# Substitutions in a nanobody against an archaeal phosphoesterase

Our target was a phosphoesterase from unclassified Candidatus Altiarchaeales.

Target sequence, possibly one domain of the protein: MTKIGIISDTHIPTAAEEIPEPVLDEFSNVDEILHAGDFVSIEVLNILRDIAPTTGVKGNMDLFEVKMPAYRELKIGDLKIGLIHNAGSYRENPVKNPLNLAKSKGVDVLVYGHTHARFMKKIDDILLLNPGSPTSADSMGFMTAEICGKEIKVNIFEI

Starting nanobody, numbered sequentially along the chain: QVQLQESGGGLVQAGGSLRLSCAASGRTDDLAAMAWFRQTPGKEREFVAAIDWSDGSTLYADSVKGRLTISRGNAKNTVSLQMNVLKPDDTAVYYCAARVISGYDADDYWGQGTQVTVSS

This is the structural model for those sequences.
């Protein structure tokens, strides 16, 4: 079983000065951390990497001394996980563009951010996960997940 | 592939105002954000403000909150920085930046900079 932390749109130091303590508490026991972009400072990445191996992607607002790709794929257990910041427009249909992107990449799970709006839905055996923002959203939050083989259990945390 | 042109810099007295503008041209279809940075001699380039091109949300450095305002300009693919209650410490070269995110790639583009000088 692999436990992962899932976070996005931290916007530090621009929206908040520090990573919220509940994030640090829950991530203290994870095996890996996924950050879907808009850190925005390299210090956020460094802090998370001191806790656990951290995979990040470049968001729209990230400040950039550090090169990061716009999209990454990981295999955790038997799941192929895509990580991207902006999965397309959500205003009219929050599912359509993320689902099409996940299908085009051939992933089992797509983790994304950008909207600052928490979203979780499973469609056509694809799990769409947006943890929202722990610092800069109407409903501040983050996620963890437990993966065993092809099974995944998502835990949602509100701040 | 994206060109940025800043304008509006110049000399202003302390307490005064300036409005900077930046226009992006070229391959702008996947424009993700535009931003302003500034740099004084002997120091690192410093973030000032950014605007997300898809939803219009803004971010500001603490040092400029309440005095500087970033917004989309009147012309297509244009960003503005309204600078009020200027101080001598605001003297710097102001750089426009644009981020394009396409597929697997994220690229940042920079303008040549425009000088802002605030005299006492």
């Amino acid at each position: 079983m692999t436990k992962i932390g899932i976070i996005s749109d931290t916007h530090i130091p621009t929206a908040a000065e520090e990573i919220p303590e509940p994030v640090l508490d829950e991530f203290s026991n994870v095996d890996e951390i996924l950050h879907a972009g808009d850190f925005v400072s390299i210090e956020v990445l460094n802090i998370l990497r001191d806790i656990a191996p951290t995979t990040g992607v470049k968001g729209n607002m990230d400040l950039f001394e550090v090169k990061m790709p716009a999209y990454r794929e990981l295999k955790i257990g038997d799941l192929k996980i895509g990580l991207i910041h902006n999965a397309g427009s959500y205003r009219e249909n929050p599912v359509k563009n993320p689902l099409n992107l996940a299908k085009s990449k051939g992933v089992d799970v797509l983790v994304y951010g950008h909207t600052h709006a928490r979203f979780m839905k499973k469609i056509d055996d694809i799990l769409l996960l947006n943890p929202g923002s722990p610092t800069s959203a109407d409903s501040m939050g983050f996620m963890t997940a437990e993966i065993c083989g092809k099974e995944i259990k998502v835990n949602i945390f509100e701040i | 592939q994206v060109q940025l042109q800043e304008s509006g810099g110049g000399l202003v007295q302390a307490g005064g105002s300036l409005r900077l503008s930046c226009a992006a041209s070229g391959r702008t279809d996947d424009l993700a954000a535009m931003a302003w940075f500034r740099q004084t001699p002997g120091k690192e380039r410093e973030f000032v403000a950014a605007i997300d091109w898809s939803d219009g949300s803004t971010l500001y450095a603490d040092s400029v909150k309440g005095r500087l305002t970033i917004s989309r300009g009147n012309a297509k693919n244009t960003v503005s920085l309204q600078m009020n209650v200027l101080k001598p410490d605001d003297t710097a070269v102001y750089y426009c930046a644009a981020r394009v995110i396409s597929g697997y790639d994220a690229d940042d583009y920079w303008g040549q900079g425009t000088q802002v000088t605030v005299s006492s």

Nothing was measured in a lab: every structure and outcome here was a computed prediction.

## Candidate 1

With p.Asp52Asn in the binder's CDR2, predicted binding strength seemed level with the starting design, which remained our reference. Both residues hydrogen-bonded to target Asn60 and lay against Met61. The amide removed a negative charge near target Asp38, so that repulsion apparently cost little here.

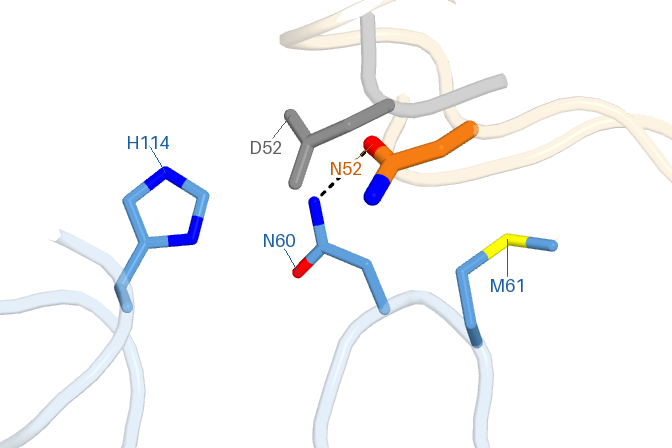
p.Asp52Asn beside target Asn60, Met61 and His114, with the old side chain gray, the new one orange and target residues blue. Throughout, dashed lines are the polar contacts of just the one model drawn; the text counts only contacts that most of the models share.

## Candidate 2

Next came p.Ala32Asn with p.Ala106Ser, and the predicted call was reduced binding. In CDR1, Ala32 had rested on target Asn60 and hydrogen-bonded to it through the backbone, while Ala106 in CDR3 had touched target Lys58. The variant could not be placed reliably, and either larger, more polar side chain might have been responsible.

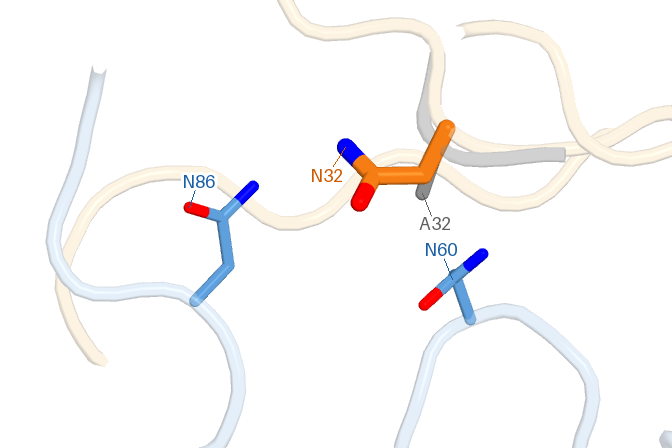
p.Ala32Asn with target Asn60 and Asn86.

## Candidate 3

Relative to the reference, p.Ala97Phe, p.Ile101Val and p.Tyr104Phe, all in CDR3, strengthened the modelled association. Phe97 reached target Leu63, where alanine had made no steady contact. Ile101 had leaned on target Asn60; valine only grazed Asn60 and Asn86.

Tyr104 had hydrogen-bonded to target Lys105 and, backbone to backbone, to Ala70. Phenylalanine gave up both bonds, kept its packing against target Tyr71 and Lys105, and added Ile84 and Leu101. Binder Asp52 also lost its bond to target Asn60. The added nonpolar contact plausibly outweighed these losses, though no single substitution could take the credit. All three entered the reference.

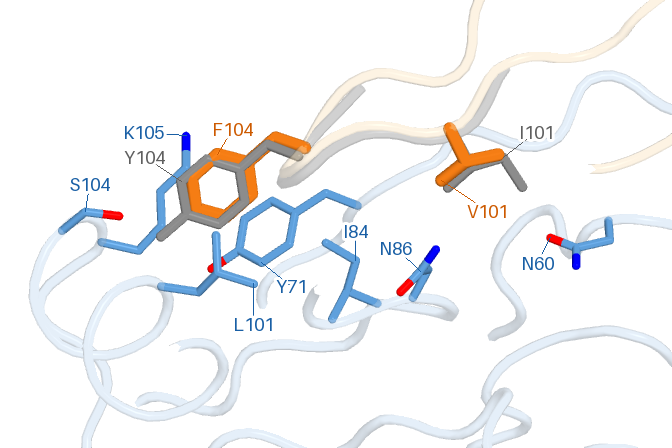
p.Tyr104Phe and p.Ile101Val, the old binder laid onto the new pose, with target Asn60, Tyr71, Ile84, Leu101 and Lys105.

## Candidate 4

In terms of predicted binding, p.Asp52Leu with p.Ser57Thr made the binder far inferior to the reference. Both CDR2 residues had touched target Met61, the serine only lightly. Leucine might seem a natural partner for methionine, yet no dependable pose emerged, and we could not separate the two effects.

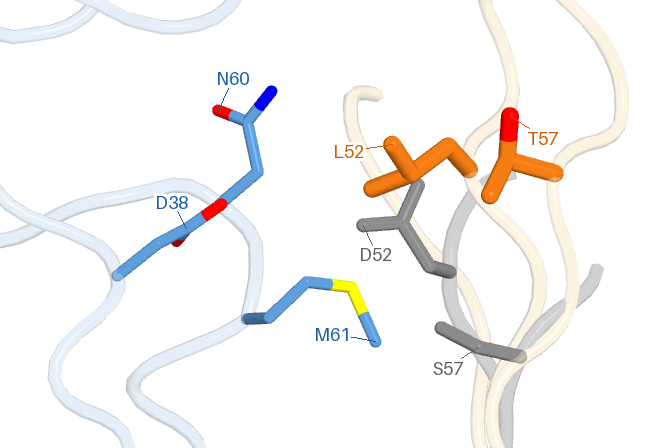
p.Asp52Leu and p.Ser57Thr with target Asp38, Asn60 and Met61.

## Candidate 5

For p.Asp52Phe, p.Val101Gln and p.Phe104Asn together, computed binding strength fell far below the reference, and the binder's position became uncertain. The set put a ring beside target Met61, lengthened the side chain near Asn60, and offered a small amide to the largely nonpolar patch around Ile84. Any of these could have hurt.

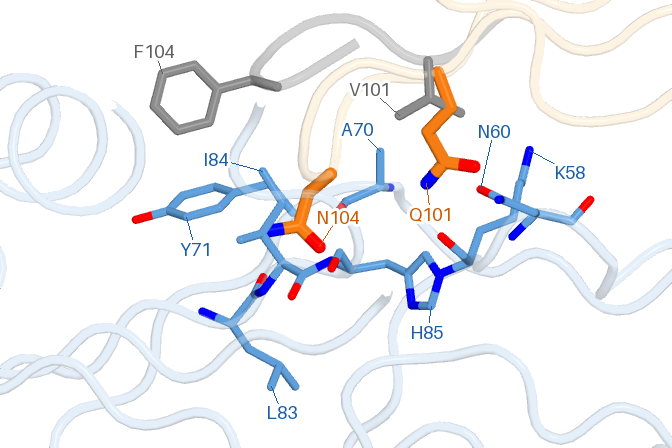
p.Phe104Asn and p.Val101Gln, the variant laid onto the earlier pose, with target Asn60, Tyr71 and Ile84.

## Candidate 6

We then looked at p.Asp52Tyr alone, and the prediction was sharply reduced binding. No trustworthy complex formed. Since asparagine had been tolerated, losing the charge was an unlikely cause; more probably, the space by target Asp38 and Met61 could not take a ring.

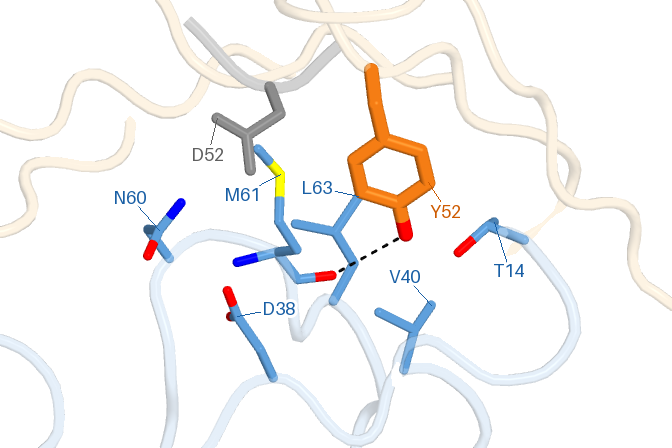
p.Asp52Tyr with target Asp38, Asn60 and Met61.

## Candidate 7

Compared with the reference, p.Leu59Phe greatly weakened the predicted association. This CDR2 leucine had nestled against target Thr14 and Val40, whereas phenylalanine yielded no credible pose. Both are hydrophobic, which suggested that size or shape mattered here.

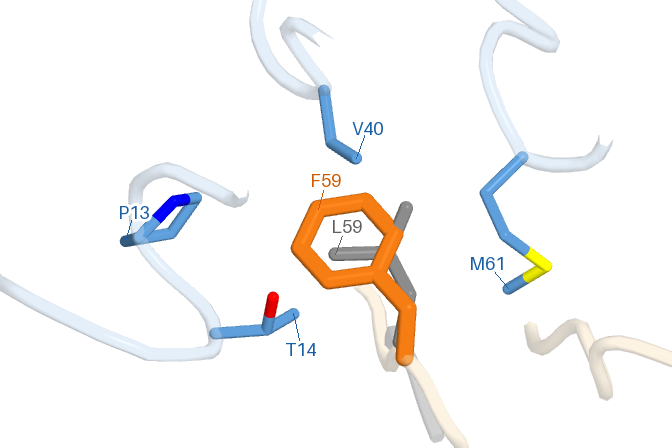
p.Leu59Phe with target Pro13, Thr14, Val40 and Met61.

## Candidate 8

Combining p.Asp52His with p.Val101Ile made the binder, by prediction, much poorer than the reference, with no settled pose. Isoleucine had been accommodated beside target Asn60 in the starting design. Suspicion therefore fell on the ring near target Met61, although histidine was not tested alone.

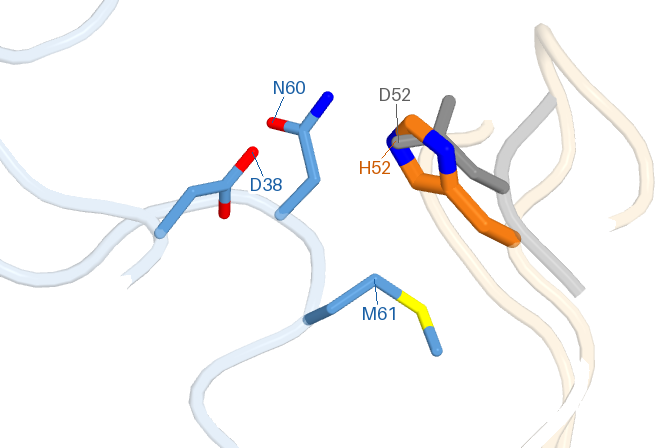
p.Asp52His with target Asp38, Asn60 and Met61.

## Candidate 9

Expected binding strength with p.Ala32Ile, p.Asp52Thr and p.Phe104Leu was far lower than for the reference. Branched side chains now stood at the positions facing target Asn60 and Met61, and the ring that had met Tyr71 was gone. Without a reliable structure, we could not apportion the loss.

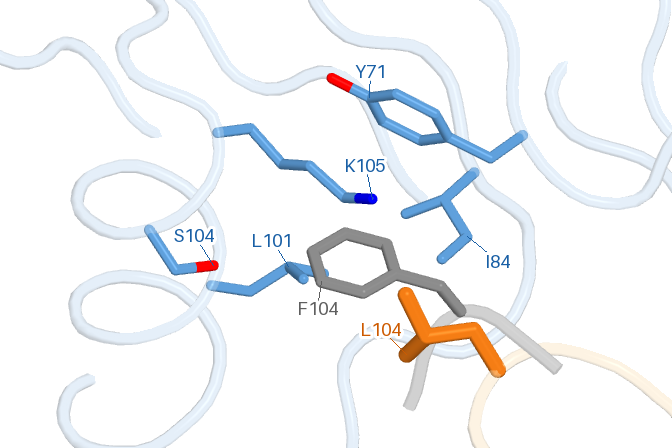
p.Phe104Leu with target Tyr71, Ile84, Leu101 and Lys105.

## Candidate 10

For p.Asp52Met with p.Arg99Tyr, the computed call was a large loss of binding. In CDR3, Arg99 had hydrogen-bonded to the backbone of target Gly59, Asn60 and Asp62, a network tyrosine could hardly reproduce. But methionine also lengthened the side chain facing target Met61, and the variant's placement was too doubtful to tell which mattered.

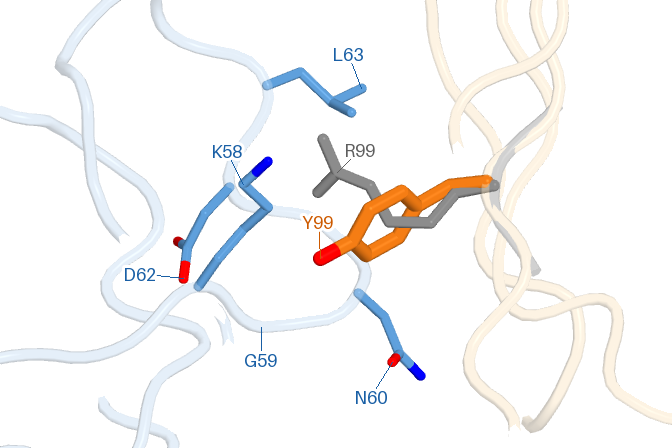
p.Arg99Tyr, the variant laid onto the earlier pose, with target Lys58, Gly59, Asn60 and Asp62.

## Candidate 11

Against the reference, p.Phe104Asp weakened the modelled association. Aspartate still touched target Tyr71 and formed a salt bridge with Lys105, but lost the packing against Ile84 and Leu101. Evidently the charge pair did not repay the nonpolar contact it replaced.

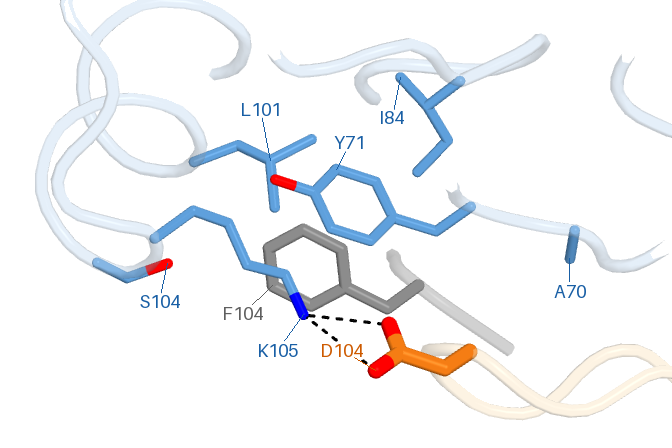
p.Phe104Asp with target Tyr71, Ile84, Leu101 and Lys105.

## Candidate 12

Together, p.Phe97Gln, p.Arg99Tyr and p.Phe104Tyr left the binder far behind the reference in predicted binding, and without a convincing pose. Tyrosine at 104 had been workable at the start. Likelier causes were removing the ring on target Leu63 or the arginine that bonded to the neighbouring backbone.

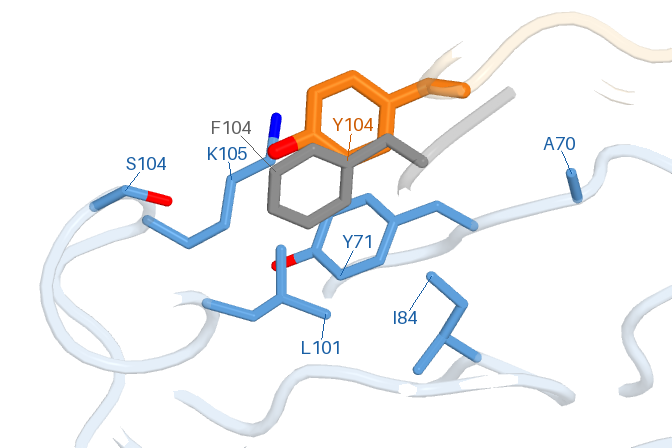
p.Phe104Tyr with target Ala70, Tyr71, Ile84, Leu101 and Lys105.

## Candidate 13

With p.Arg99His, modelled binding strength seemed about equal to the reference, which we kept. Histidine retained only the Gly59 bond among arginine's three to the target backbone, but it lay against Asn60 and Leu63 and eased the charge repulsion with Lys58. Binder Asp52 regained its bond to target Asn60, while binder Phe47 lost contact with Leu63. These changes may have cancelled; arginine itself appeared dispensable.

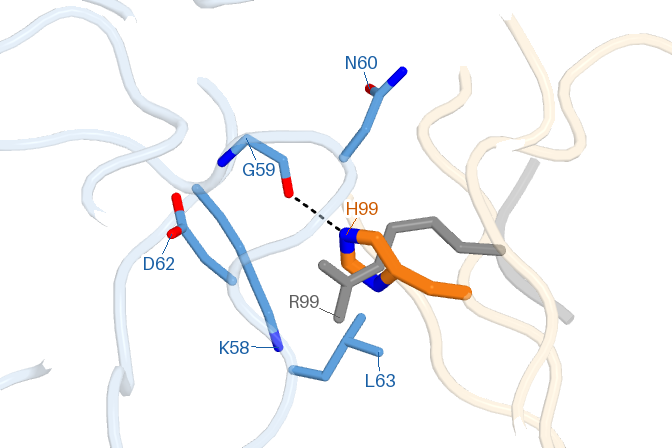
p.Arg99His with target Lys58, Gly59, Asn60, Asp62 and Leu63.

## Candidate 14

Next were p.Asp52Asn and p.Asp105Phe, and the predicted call was enhanced binding. Asn52 stayed against target Met61, restored the hydrogen bond to Asn60 and removed the like charge near Asp38. In CDR3, Asp105 had made no steady contact, and phenylalanine merely brushed target Ala70. Asn52 alone had been neutral in an earlier background, so the source of the gain was unclear. Both were carried forward.

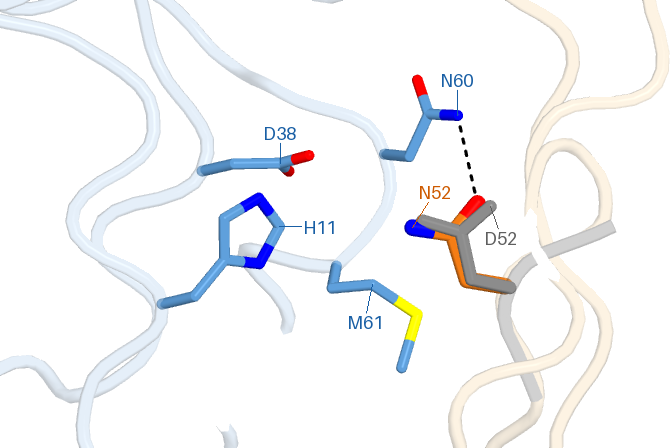
p.Asp52Asn with target His11, Asp38, Asn60 and Met61.

## Candidate 15

Relative to that new reference, p.Ala32Gly greatly strengthened the predicted association. Locally, it lost contact: alanine's packing and backbone bond with target Asn60 dwindled to a faint touch, and binder Asn52 lost its bond there too.

The gains appeared in CDR3. Binder Val101 now met target His85, and both Val101 and Gly103 made backbone hydrogen bonds with target Asn86. Removing a methyl group, or freeing the backbone, may have let the neighbouring loop settle closer. This candidate became the reference.

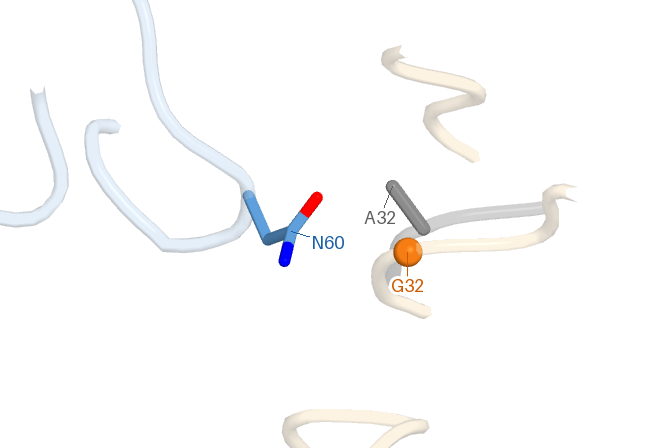
p.Ala32Gly with target Asn60.

## Candidate 16

As modelled, p.Leu59Gly, p.Val101Thr and p.Gly103Tyr made the binder far inferior to the reference, with no clear pose. Glycine removed the side chain resting on target Pro13 and Thr14, threonine added polarity by Asn60 and His85, and tyrosine added bulk at the backbone pairing with Asn86. Their effects could not be disentangled.

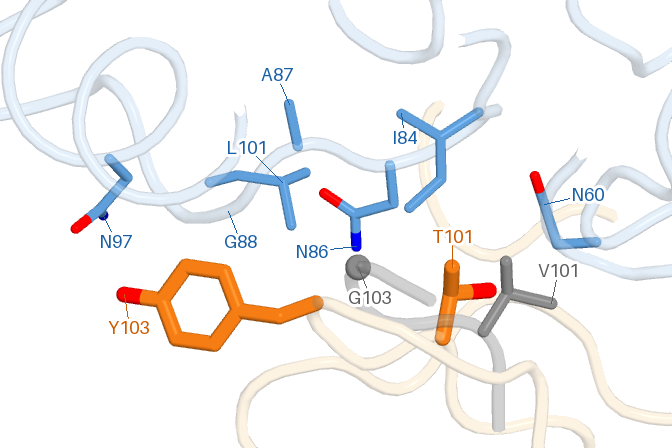
p.Val101Thr and p.Gly103Tyr with target Asn60, Ile84, Asn86 and Leu101.

## Candidate 17

Predicted binding strength with p.Ile51Gln, p.Thr58Lys and p.Gly103Trp was far below the reference. Binder positions 51 and 58, in CDR2, only skimmed target Met61 and Thr14 respectively, before and after. Trp103 kept the backbone bond to target Asn86 and added contacts with Ala87, Gly88 and Leu101. However, binder Phe104 lost its hold on target Tyr71, Ile84 and Leu101. The tryptophan may have displaced its neighbour, though it was not tested alone.

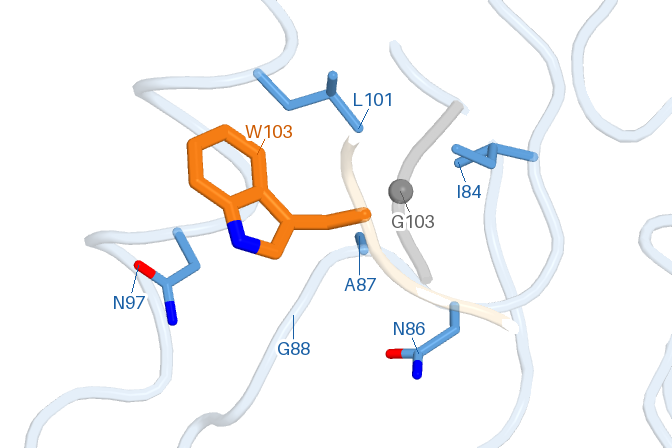
p.Gly103Trp with target Ile84, Asn86, Ala87, Gly88 and Leu101.

## What this target asked of a binder

The best design was candidate 15, predicted to bind far better than the start. It carried p.Ala32Gly, p.Asp52Asn, p.Ala97Phe, p.Ile101Val, p.Tyr104Phe and p.Asp105Phe.

Final sequence: QVQLQESGGGLVQAGGSLRLSCAASGRTDDLGAMAWFRQTPGKEREFVAAINWSDGSTLYADSVKGRLTISRGNAKNTVSLQMNVLKPDDTAVYYCFARVVSGFFADDYWGQGTQVTVSS

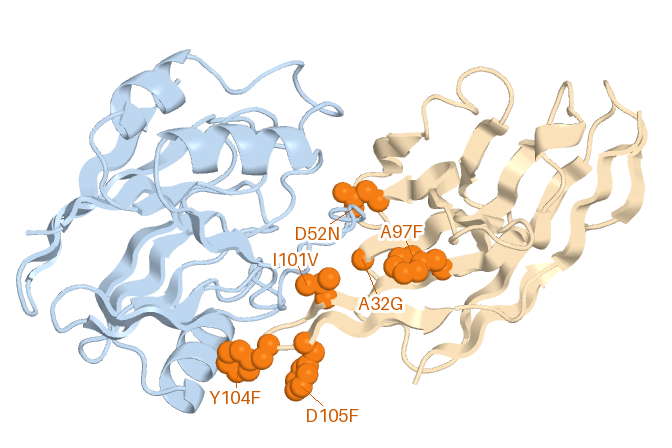
The final complex, target pale blue and binder pale orange, with side chains that differ from the start as orange spheres.

The predictions favored nonpolar packing at two sites: binder Phe104 against target Tyr71, Ile84, Leu101 and Lys105, and binder Phe47 and Phe97 against target Leu63. They favored glycine at binder position 32, which coincided with Val101 and Gly103 bonding to target Asn86 through their backbones.

Beside target Met61, binder position 52 suited a compact polar residue, asparagine or aspartate. Position 59 suited leucine against target Thr14, and position 99 accepted arginine or histidine as a hydrogen-bond donor to the target backbone at Gly59.

The clearest things to avoid were tyrosine at binder position 52, phenylalanine at 59 and aspartate at 104. Larger residues at 32 and 103, and tyrosine at 99, also looked unfavorable, but were seen only alongside other substitutions.